# Antibody mutations against bacterial ribosomal protein bL21

A loop glutamate marks this site on bL21, a protein of the bacterial large ribosomal subunit. The rest of the site lies mostly on strands, where basic side chains mix with isoleucines and valines.

Target: MAKNISTMPQFDHYAIFKTGGKQYQALEGKTIAIEKLNAQQGEIVTFDTVLLRKVDNKVEIGQPYLQSTIKAIVVKHDKGPKIVVFKFKRRKKYRKKTGHRQLMTIIRVQSI

Starting Fv: VH: EVQLVQSGPELKKPGASVKVSCKASGYTFTDYFMNWVRQAPGQGLEWMGWINTDTGRPTYADDFKGRFVFSLDTSVSTAYLQISSLKAEDTAVYYCERENYPSNWGQGTLVTVSS VL: DIQVTQSPSSLSASVGDRVTITCITSTDAMGLINWYQQKPGKVPKLLISGADSLQPGVPSRFSGSGSGTDFTLTISSLQPEDVATYYCLQINDEGDTFGQGTKVEIK

The predicted pose of the binder on its target:
Amino acid sequence: MAKNISTMPQFDHYAIFKTGGKQYQALEGKTIAIEKLNAQQGEIVTFDTVLLRKVDNKVEIGQPYLQSTIKAIVVKHDKGPKIVVFKFKRRKKYRKKTGHRQLMTIIRVQSI
Amino acid sequence: EVQLVQSGPELKKPGASVKVSCKASGYTFTDYFMNWVRQAPGQGLEWMGWINTDTGRPTYADDFKGRFVFSLDTSVSTAYLQISSLKAEDTAVYYCERENYPSNWGQGTLVTVSS
Amino acid sequence: DIQVTQSPSSLSASVGDRVTITCITSTDAMGLINWYQQKPGKVPKLLISGADSLQPGVPSRFSGSGSGTDFTLTISSLQPEDVATYYCLQINDEGDTFGQGTKVEIK
């Protein structure tokens, strides 16, 4: 359900960056959960491993990284969603759940 | 020490305009969004929106799209709220608040709209 | 539309009482709940961030808890200086939403 530029201006502005061995999509003003950082709540953090940036329908692709940086603010640290492990052996159609939560940092993206 | 200092109280007639200022100090102004919050007399807090102080891009809550305009002058680390075509129901205290942790609030600006 | 509902809307308790205020969100808040205190005639003050992180300088009698859509602010032993209106705030991707507030008074 995409809207035109006049009603959803943020839709076409994002970046892809890498931290903690994983890639994330950053949109201005939005929160994302990433691999835990050693940073305090309210601290400004920057990411310089920017792989791709789209602004005003202009796409830049890093080789390997762009010169731009992403700024974000640390909102909180938390455990991520439980990862449910199912065993699939004979007579294992009943599902046993074992919980594991990764340590995560929730950030709000300030600029891309 | 983070400080947000707002302009003084305003008394206006219906149909006029007002511009409230919020001067920030003690931190890098462009690193944090600036929120605007309204509180009508005897009422609760209402989030009006924020402005990205790095890009100048505002976001408004649905009830505040139209007559309410956020703006900046980054050279003096100041955010502005302008309200046009003032109505009596715009009578309220308007706060600026630096987003997120730690949260810092301006002292509030009373805007009174009466005939 | 995201809605944030506090209960009760007001309460009256004695000094030393345990006070509990709840905040119910219409969507999973992911623990992104702040609690603010507003004393009469004063600006709001952040007490608890991220559902359970006590802010510096806030007395330890204040605590926050909850997950999903249900969150609680607790005052373990109410003091006279705690007379205020308390607000929860849900932080969302497209903005923030305040609860309607809970007025706390001393009997």
């Amino acid at each position: 359900m995409a809207k035109n530029i006049s009603t959803m201006p943020q839709f076409d502005h994002y970046a892809i960056f890498k931290t903690g061995g994983k890639q994330y999509q950053a949109l201005e003003g939005k929160t994302i959960a990433i691999e835990k950082l050693n940073a305090q709540q309210g601290e400004i953090v920057t990411f310089d491993t920017v792989l791709l940036r789209k602004v005003d329908n202009k796409v830049e692709i890093g080789q390997p990284y762009l010169q731009s940086t992403i700024k974000a603010i640390v909102v909180k640290h938390d455990k991520g969603p439980k990862i449910v492990v199912f065993k699939f052996k004979r007579r294992k159609k009943y599902r046993k759940k074992t919980g594991h939560r990764q340590l995560m940092t929730i950030i709000r993206v300030q600029s891309i | 020490e983070v400080q947000l200092v707002q302009s003084g109280p305003e008394l206006k007639k219906p149909g006029a305009s007002v511009k409230v200022s919020c001067k920030a100090s003690g931190y890098t102004f462009t690193d944090y969004f600036m929120n605007w919050v309204r509180q009508a007399p005897g009422q609760g807090l209402e989030w009006m929106g924020w402005i990205n102080t790095d890009t100048g891009r505002p976001t408004y809550a649905d009830d505040f799209k139209g007559r309410f305009v956020f703006s900046l002058d980054t050279s003096v680390s100041t955010a502005y709220l302008q309200i046009s075509s003032l109505k009596a129901e715009d009578t309220a205290v308007y706060y600026c608040e630096r987003e997120n942790y730690p949260s810092n609030w301006g002292q509030g600006t009373l805007v009174t709209v009466s005939s | 539309d995201i809605q944030v509902t506090q209960s009760p809307s007001s309460l009256s308790a004695s000094v030393g009482d345990r006070v509990t205020i709840t905040c119910i969100t219409s969507t999973d808040a992911m623990g992104l709940i702040n609690w603010y205190q507003q004393k009469p005639g004063k600006v709001p003050k952040l007490l608890i961030s991220g559902a359970d992180s006590l802010q510096p300088g806030v007395p330890s009698r204040f605590s926050g808890s909850g997950s999903g859509t249900d969150f609680t602010l607790t005052i373990s032993s109410l003091q006279p200086e705690d007379v205020a209106t308390y607000y929860c705030l849900q932080i969302n991707d497209e903005g923030d939403t305040f609860g309607q507030g809970t007025k706390v008074e001393i009997k």

All structures and binding effects described here are computed predictions, and none comes from experiment. Numbering runs sequentially along each chain instead of following an antibody scheme.

That glutamate, target E28, initially meets heavy N52, T55 and R57. Heavy Y32, N100 and Y101 cover the target surface around G42, I73 and V75, while heavy E99 and light D96 form salt bridges with target R108. Each variant is built on, and compared with, the incumbent, the best design so far.

## Heavy R57T

Heavy R57T is expected to reduce affinity. The CDR-H2 arginine forms a salt bridge with target E28, which a short, neutral threonine cannot replace. Losing that pairing is a plausible cause, though the variant cannot be placed reliably on the target.

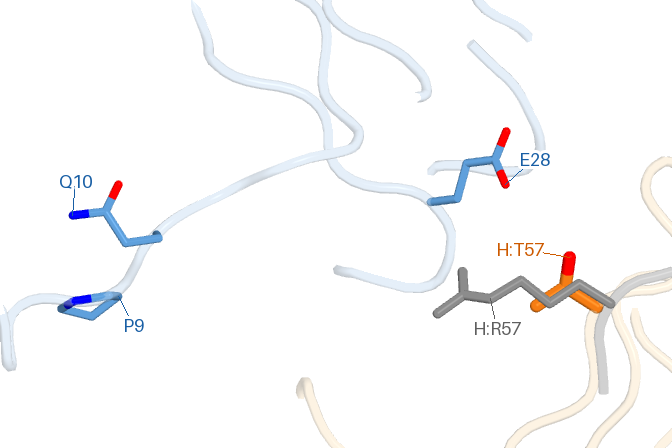
Heavy R57T near target P9, Q10 and E28, with the old side chain gray, the new one orange and target residues blue. These views use one predicted model apiece and draw its polar contacts as dashes; only those that persist from model to model count as bonds in the text.

## Heavy T55Y/Y101S

The pair heavy T55Y/Y101S is computed to be unfavorable. In the incumbent, heavy T55 hydrogen-bonds to target E28, and heavy Y101 rests against target Q41, G42 and V75. Tyrosine might crowd the first site and serine leave the second uncovered, but the new pose is uncertain and neither mutation is isolated.

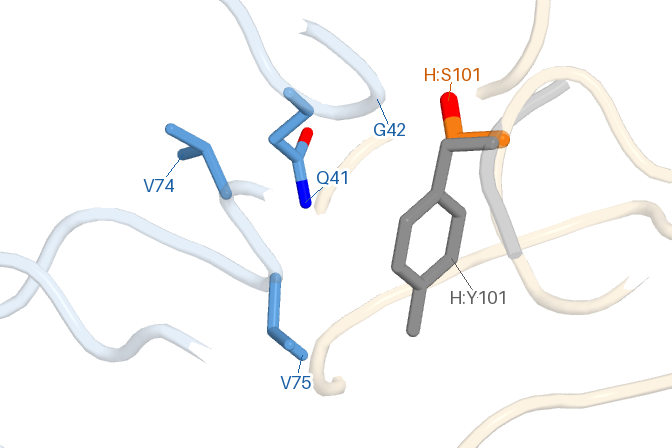
Heavy Y101S with target Q41, G42, V74 and V75.

## Light G50W/E94L

Light G50W/E94L is expected to reduce affinity. The backbone of light G50 in CDR-L2 hydrogen-bonds to target K76, whereas light E94 in CDR-L3 only grazes target K30. Tryptophan may not fit in the glycine's place, although two mutations and an unresolved pose leave the cause open.

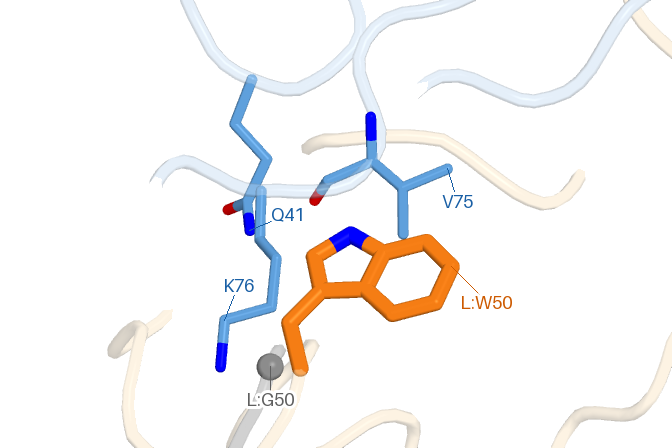
Light G50W laid onto the earlier design's pose, beside target Q41, V75 and K76.

## Heavy Y32D

In CDR-H1, heavy Y32D is computed to be unfavorable. The tyrosine lies against target I44 and I73 and hydrogen-bonds to the backbone of target G42. No dependable pose emerges for aspartate, but a small charged group is probably a poor partner for these isoleucines.

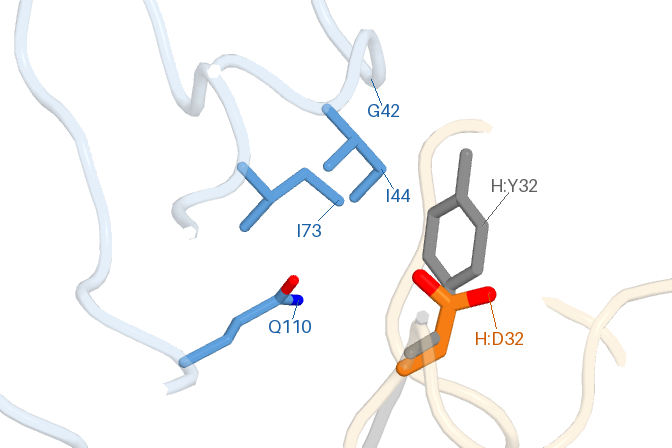
Heavy Y32D with target G42, I44, I73 and Q110.

## Light G50Q

Light G50Q is expected to reduce affinity. Whether the backbone hydrogen bond to target K76 survives is unknown, since the variant's placement is uncertain. This single mutation suggests that the position benefits from glycine's small size or backbone freedom.

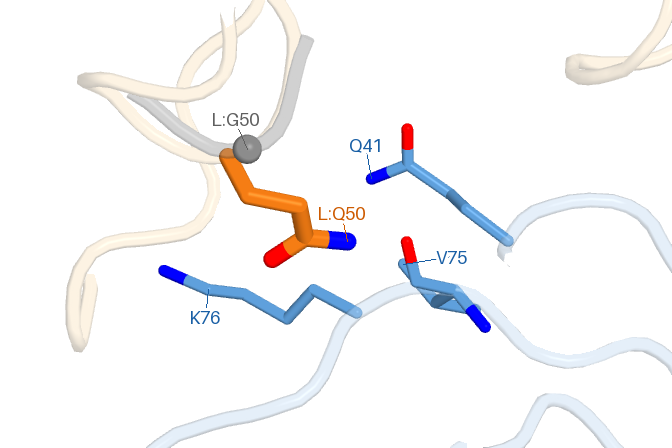
Light G50Q laid onto the earlier design's pose, beside target Q41, V75 and K76.

## Heavy D54E

Heavy D54E is computed to be roughly neutral and is not kept. Glutamate retains the aspartate's salt bridge to target K71 and hydrogen bond to target S111, while heavy R57 gains packing against target E28. This part of CDR-H2 apparently accommodates either length of acid.

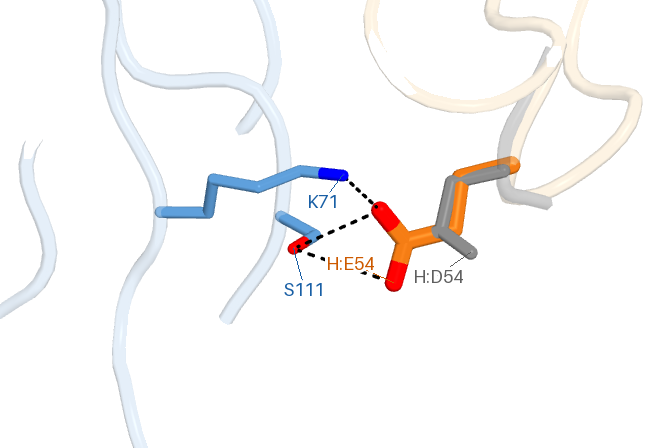
Heavy D54E with target K71 and S111.

## Heavy F33H

The CDR-H1 mutation heavy F33H is expected to reduce affinity. Phenylalanine sits against target G29 and Q110, where the glycine offers a ring close approach to the backbone. The smaller, more polar histidine may cover this surface less well, though its contacts cannot be assigned with confidence.

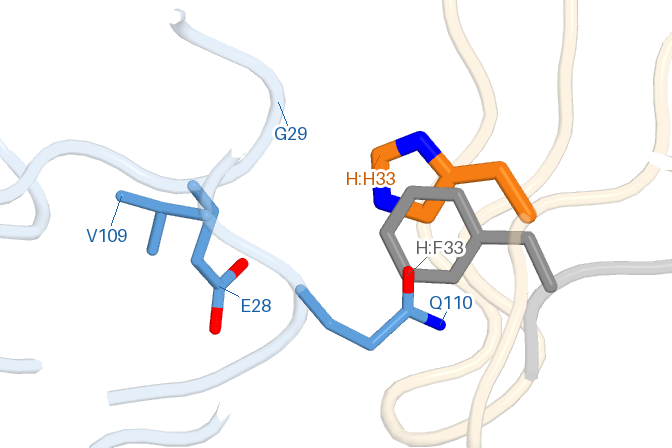
Heavy F33H with target E28, G29, V109 and Q110.

## Heavy D31N / light E94A

Heavy D31N / light E94A is computed to be favorable and becomes the incumbent. Asparagine keeps the packing against target I44 and the backbone hydrogen bond to target Q110, but trades the salt bridge with target K71 for a hydrogen bond. Light A94 gives up the glutamate's marginal contact with target K30.

Elsewhere, light L32 gains contact with target V75, and heavy Y32 loses its hydrogen bond to target G42. These changes do not clearly explain the gain, and neither mutation can be credited alone.

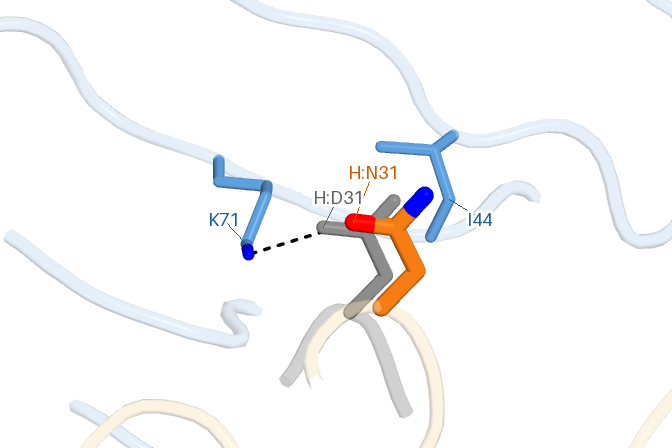
Heavy D31N with target I44 and K71.

## Heavy T55V / light A51S

Heavy T55V / light A51S is expected to leave affinity about unchanged, so the incumbent stays. Heavy T55 only brushes target E28 in this background, as does the similarly shaped valine. Light S51 adds a hydrogen bond to target K76 where alanine has no stable contact, perhaps merely replacing a bond to water.

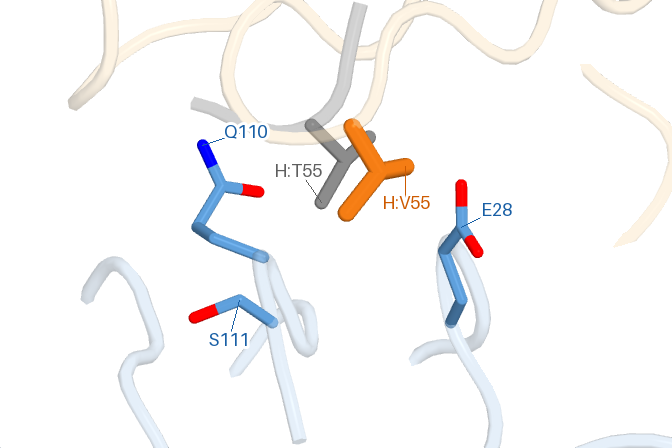
Heavy T55V with target E28, Q110 and S111.

## Heavy R57T revisited

On the current incumbent, heavy R57T is computed to be strongly unfavorable. It again removes the arginine that pairs with target E28 and again yields no reliable pose. A loss in both backgrounds supports the inference that this salt bridge helps anchor the binder.

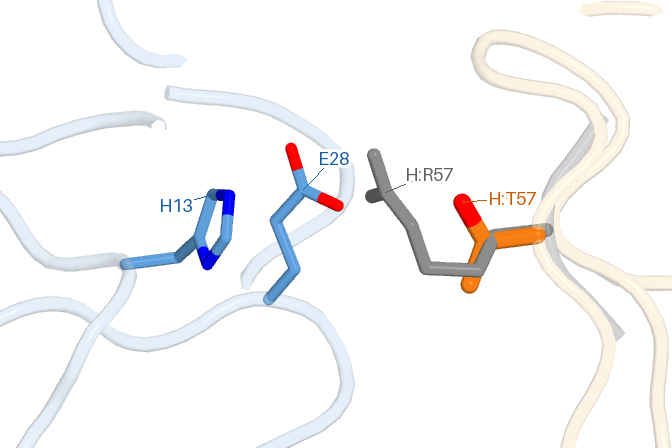
Heavy R57T with target H13 and E28.

## Light M30I

The computed effect of light M30I is about neutral, and it is not carried forward. The CDR-L1 methionine skims target D78 and I106, while isoleucine skims only the latter. Such a peripheral position probably distinguishes little between these hydrophobic side chains.

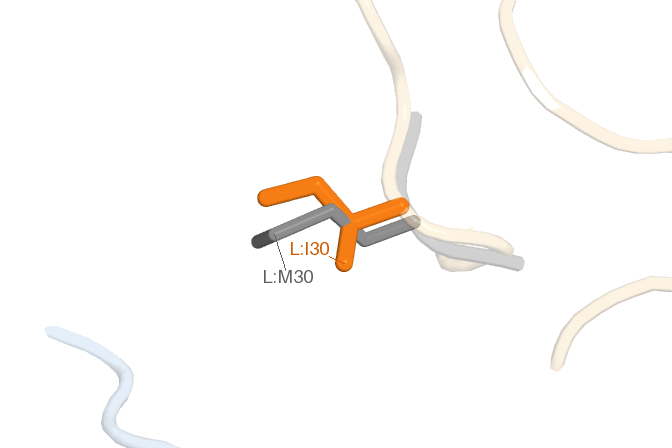
Light M30I, with no target residue close enough to be drawn.

## Heavy P102F

Heavy P102F is expected to enhance affinity greatly and gives the new incumbent. The CDR-H3 proline has no persistent target contact, whereas phenylalanine lies across target Q41, G42 and I73. The ring plausibly buries more of this uncharged patch, and removing proline may also let the loop adjust.

Neighboring contacts rearrange. Target Q110 gains a backbone hydrogen bond from heavy T30, along with packing and a hydrogen bond from heavy D54. Heavy N31 loses its hydrogen bonds to target K71 and Q110, and heavy Y32 leaves target I44.

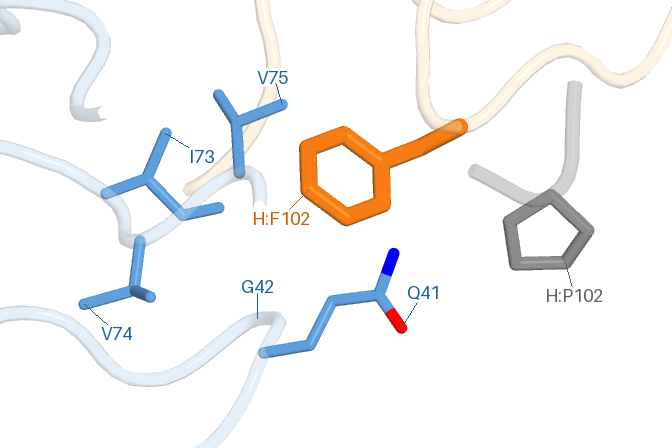
Heavy P102F, with the old binder laid onto the new pose, beside target Q41, G42, I73, V74 and V75.

## Heavy F33W

Heavy F33W is computed to be strongly unfavorable. Like phenylalanine, tryptophan contacts target G29, R108 and Q110, and it adds a hydrogen bond to that glutamine. Heavy N31 regains its backbone bond to target Q110, but heavy T30 and D54 lose their contacts with it. The larger ring may disturb its neighbors at a cost the new bonds cannot repay.

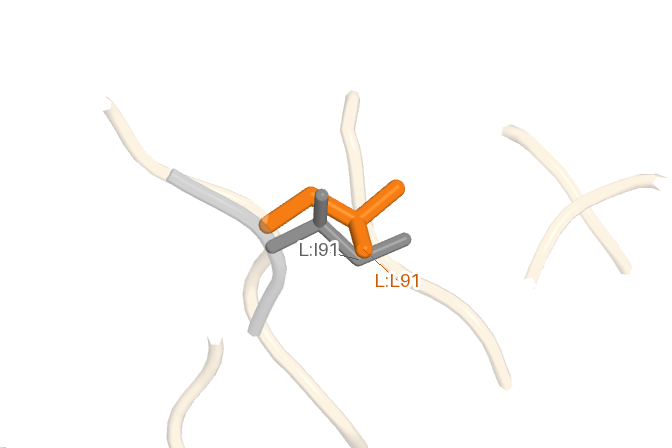
Wait: this figure belongs to light I91L, which precedes heavy F33W. Light I91L, in CDR-L3, is computed to be about neutral against the heavy P102F incumbent and is not kept; neither isoleucine nor leucine makes a lasting target contact, and no target residue is close enough to be drawn.



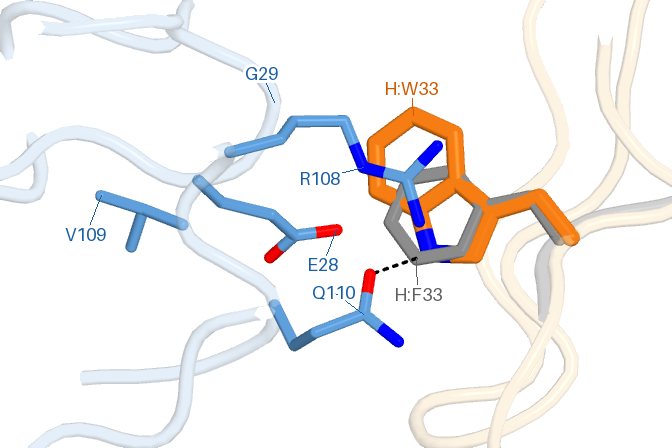
Heavy F33W with target E28, G29, R108, V109 and Q110.

## Heavy R57K / light G50Y

Heavy R57K / light G50Y is expected to reduce affinity sharply. Arginine hydrogen-bonds to target H13 and both packs and pairs with target E28, while lysine holds no stable contact despite its charge. Light G50 grazes target K76, but in the shifted pose tyrosine grazes target T31, I32 and A33. Heavy D54 also loses its hydrogen bond to target Q110. Either mutation, or both, could be responsible.

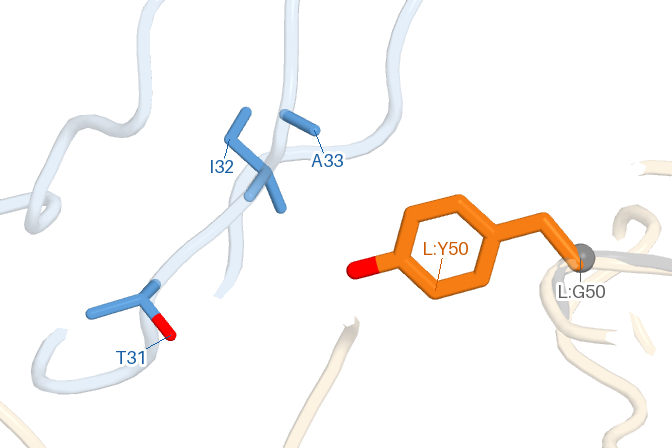
Light G50Y, with the old binder laid onto the new pose, beside target T31, I32 and A33.

## Heavy D54A / light L32F

Together, heavy D54A / light L32F are computed to be about neutral and are not kept. Alanine still contacts target Q110 but loses the hydrogen bond to it and the salt bridge to target K71. Light F32 settles against target T31, which leucine only brushes, and heavy F102 reaches target V75. Added packing may offset the polar losses, or both may matter little.

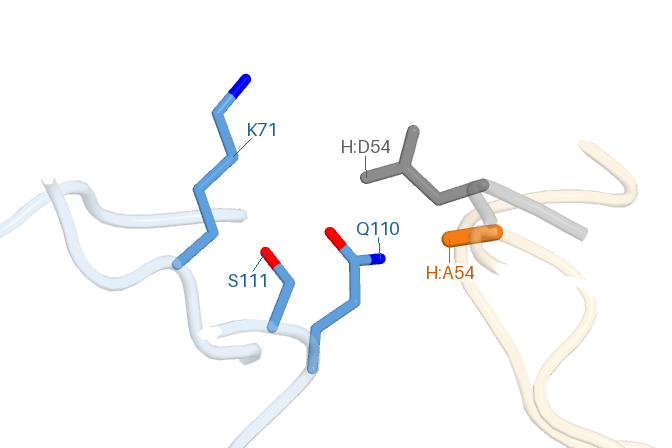
Heavy D54A with target K71, Q110 and S111.

## Heavy N100S

Heavy N100S is expected to enhance affinity and is carried forward. In this background, neither asparagine nor serine engages the target consistently, so contacts do not explain the gain. An effect on the shape of CDR-H3 is one possibility.

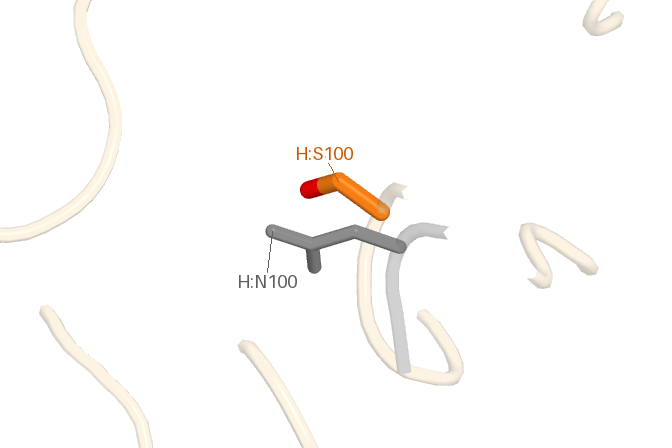
Heavy N100S, with no target residue close enough to be drawn.

## Heavy D31N/N100S/P102F / light E94A

The best design overall combines these mutations. It is expected to enhance affinity greatly over the start, and its interface is predicted with confidence.

Final Fv: VH: EVQLVQSGPELKKPGASVKVSCKASGYTFTNYFMNWVRQAPGQGLEWMGWINTDTGRPTYADDFKGRFVFSLDTSVSTAYLQISSLKAEDTAVYYCERESYFSNWGQGTLVTVSS VL: DIQVTQSPSSLSASVGDRVTITCITSTDAMGLINWYQQKPGKVPKLLISGADSLQPGVPSRFSGSGSGTDFTLTISSLQPEDVATYYCLQINDAGDTFGQGTKVEIK

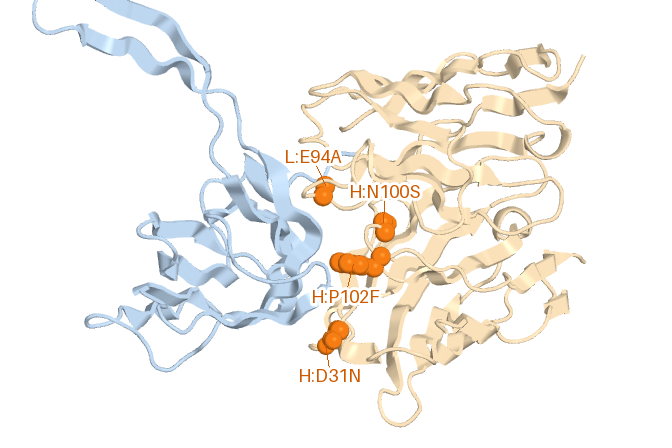
The whole final complex, with the target pale blue, the binder pale orange and side chains that differ from the start as orange spheres.

## What bL21 wants from a binder

The predictions favor an interface carried mainly by the heavy chain. Target E28 is served by arginine at heavy 57, supported by hydrogen bonds from heavy N52 and T55. The target patch of Q41, G42, I73 and V75 suits aromatic side chains at heavy 32, 101 and 102, with phenylalanine at heavy 102 giving the clearest single gain. Over target G29, phenylalanine at heavy 33 is preferred to both histidine and tryptophan. Heavy E99 pairs with target R108, though no variant tests it.

The predictions also favor serine at heavy 100 and, as a pair, heavy N31 with light A94, while heavy 54 and light 30 and 91 appear tolerant of the changes tried. They argue against replacing heavy R57, putting aspartate at heavy 32 or adding a large side chain at light G50. An extra hydrogen bond alone is no assurance of better predicted affinity.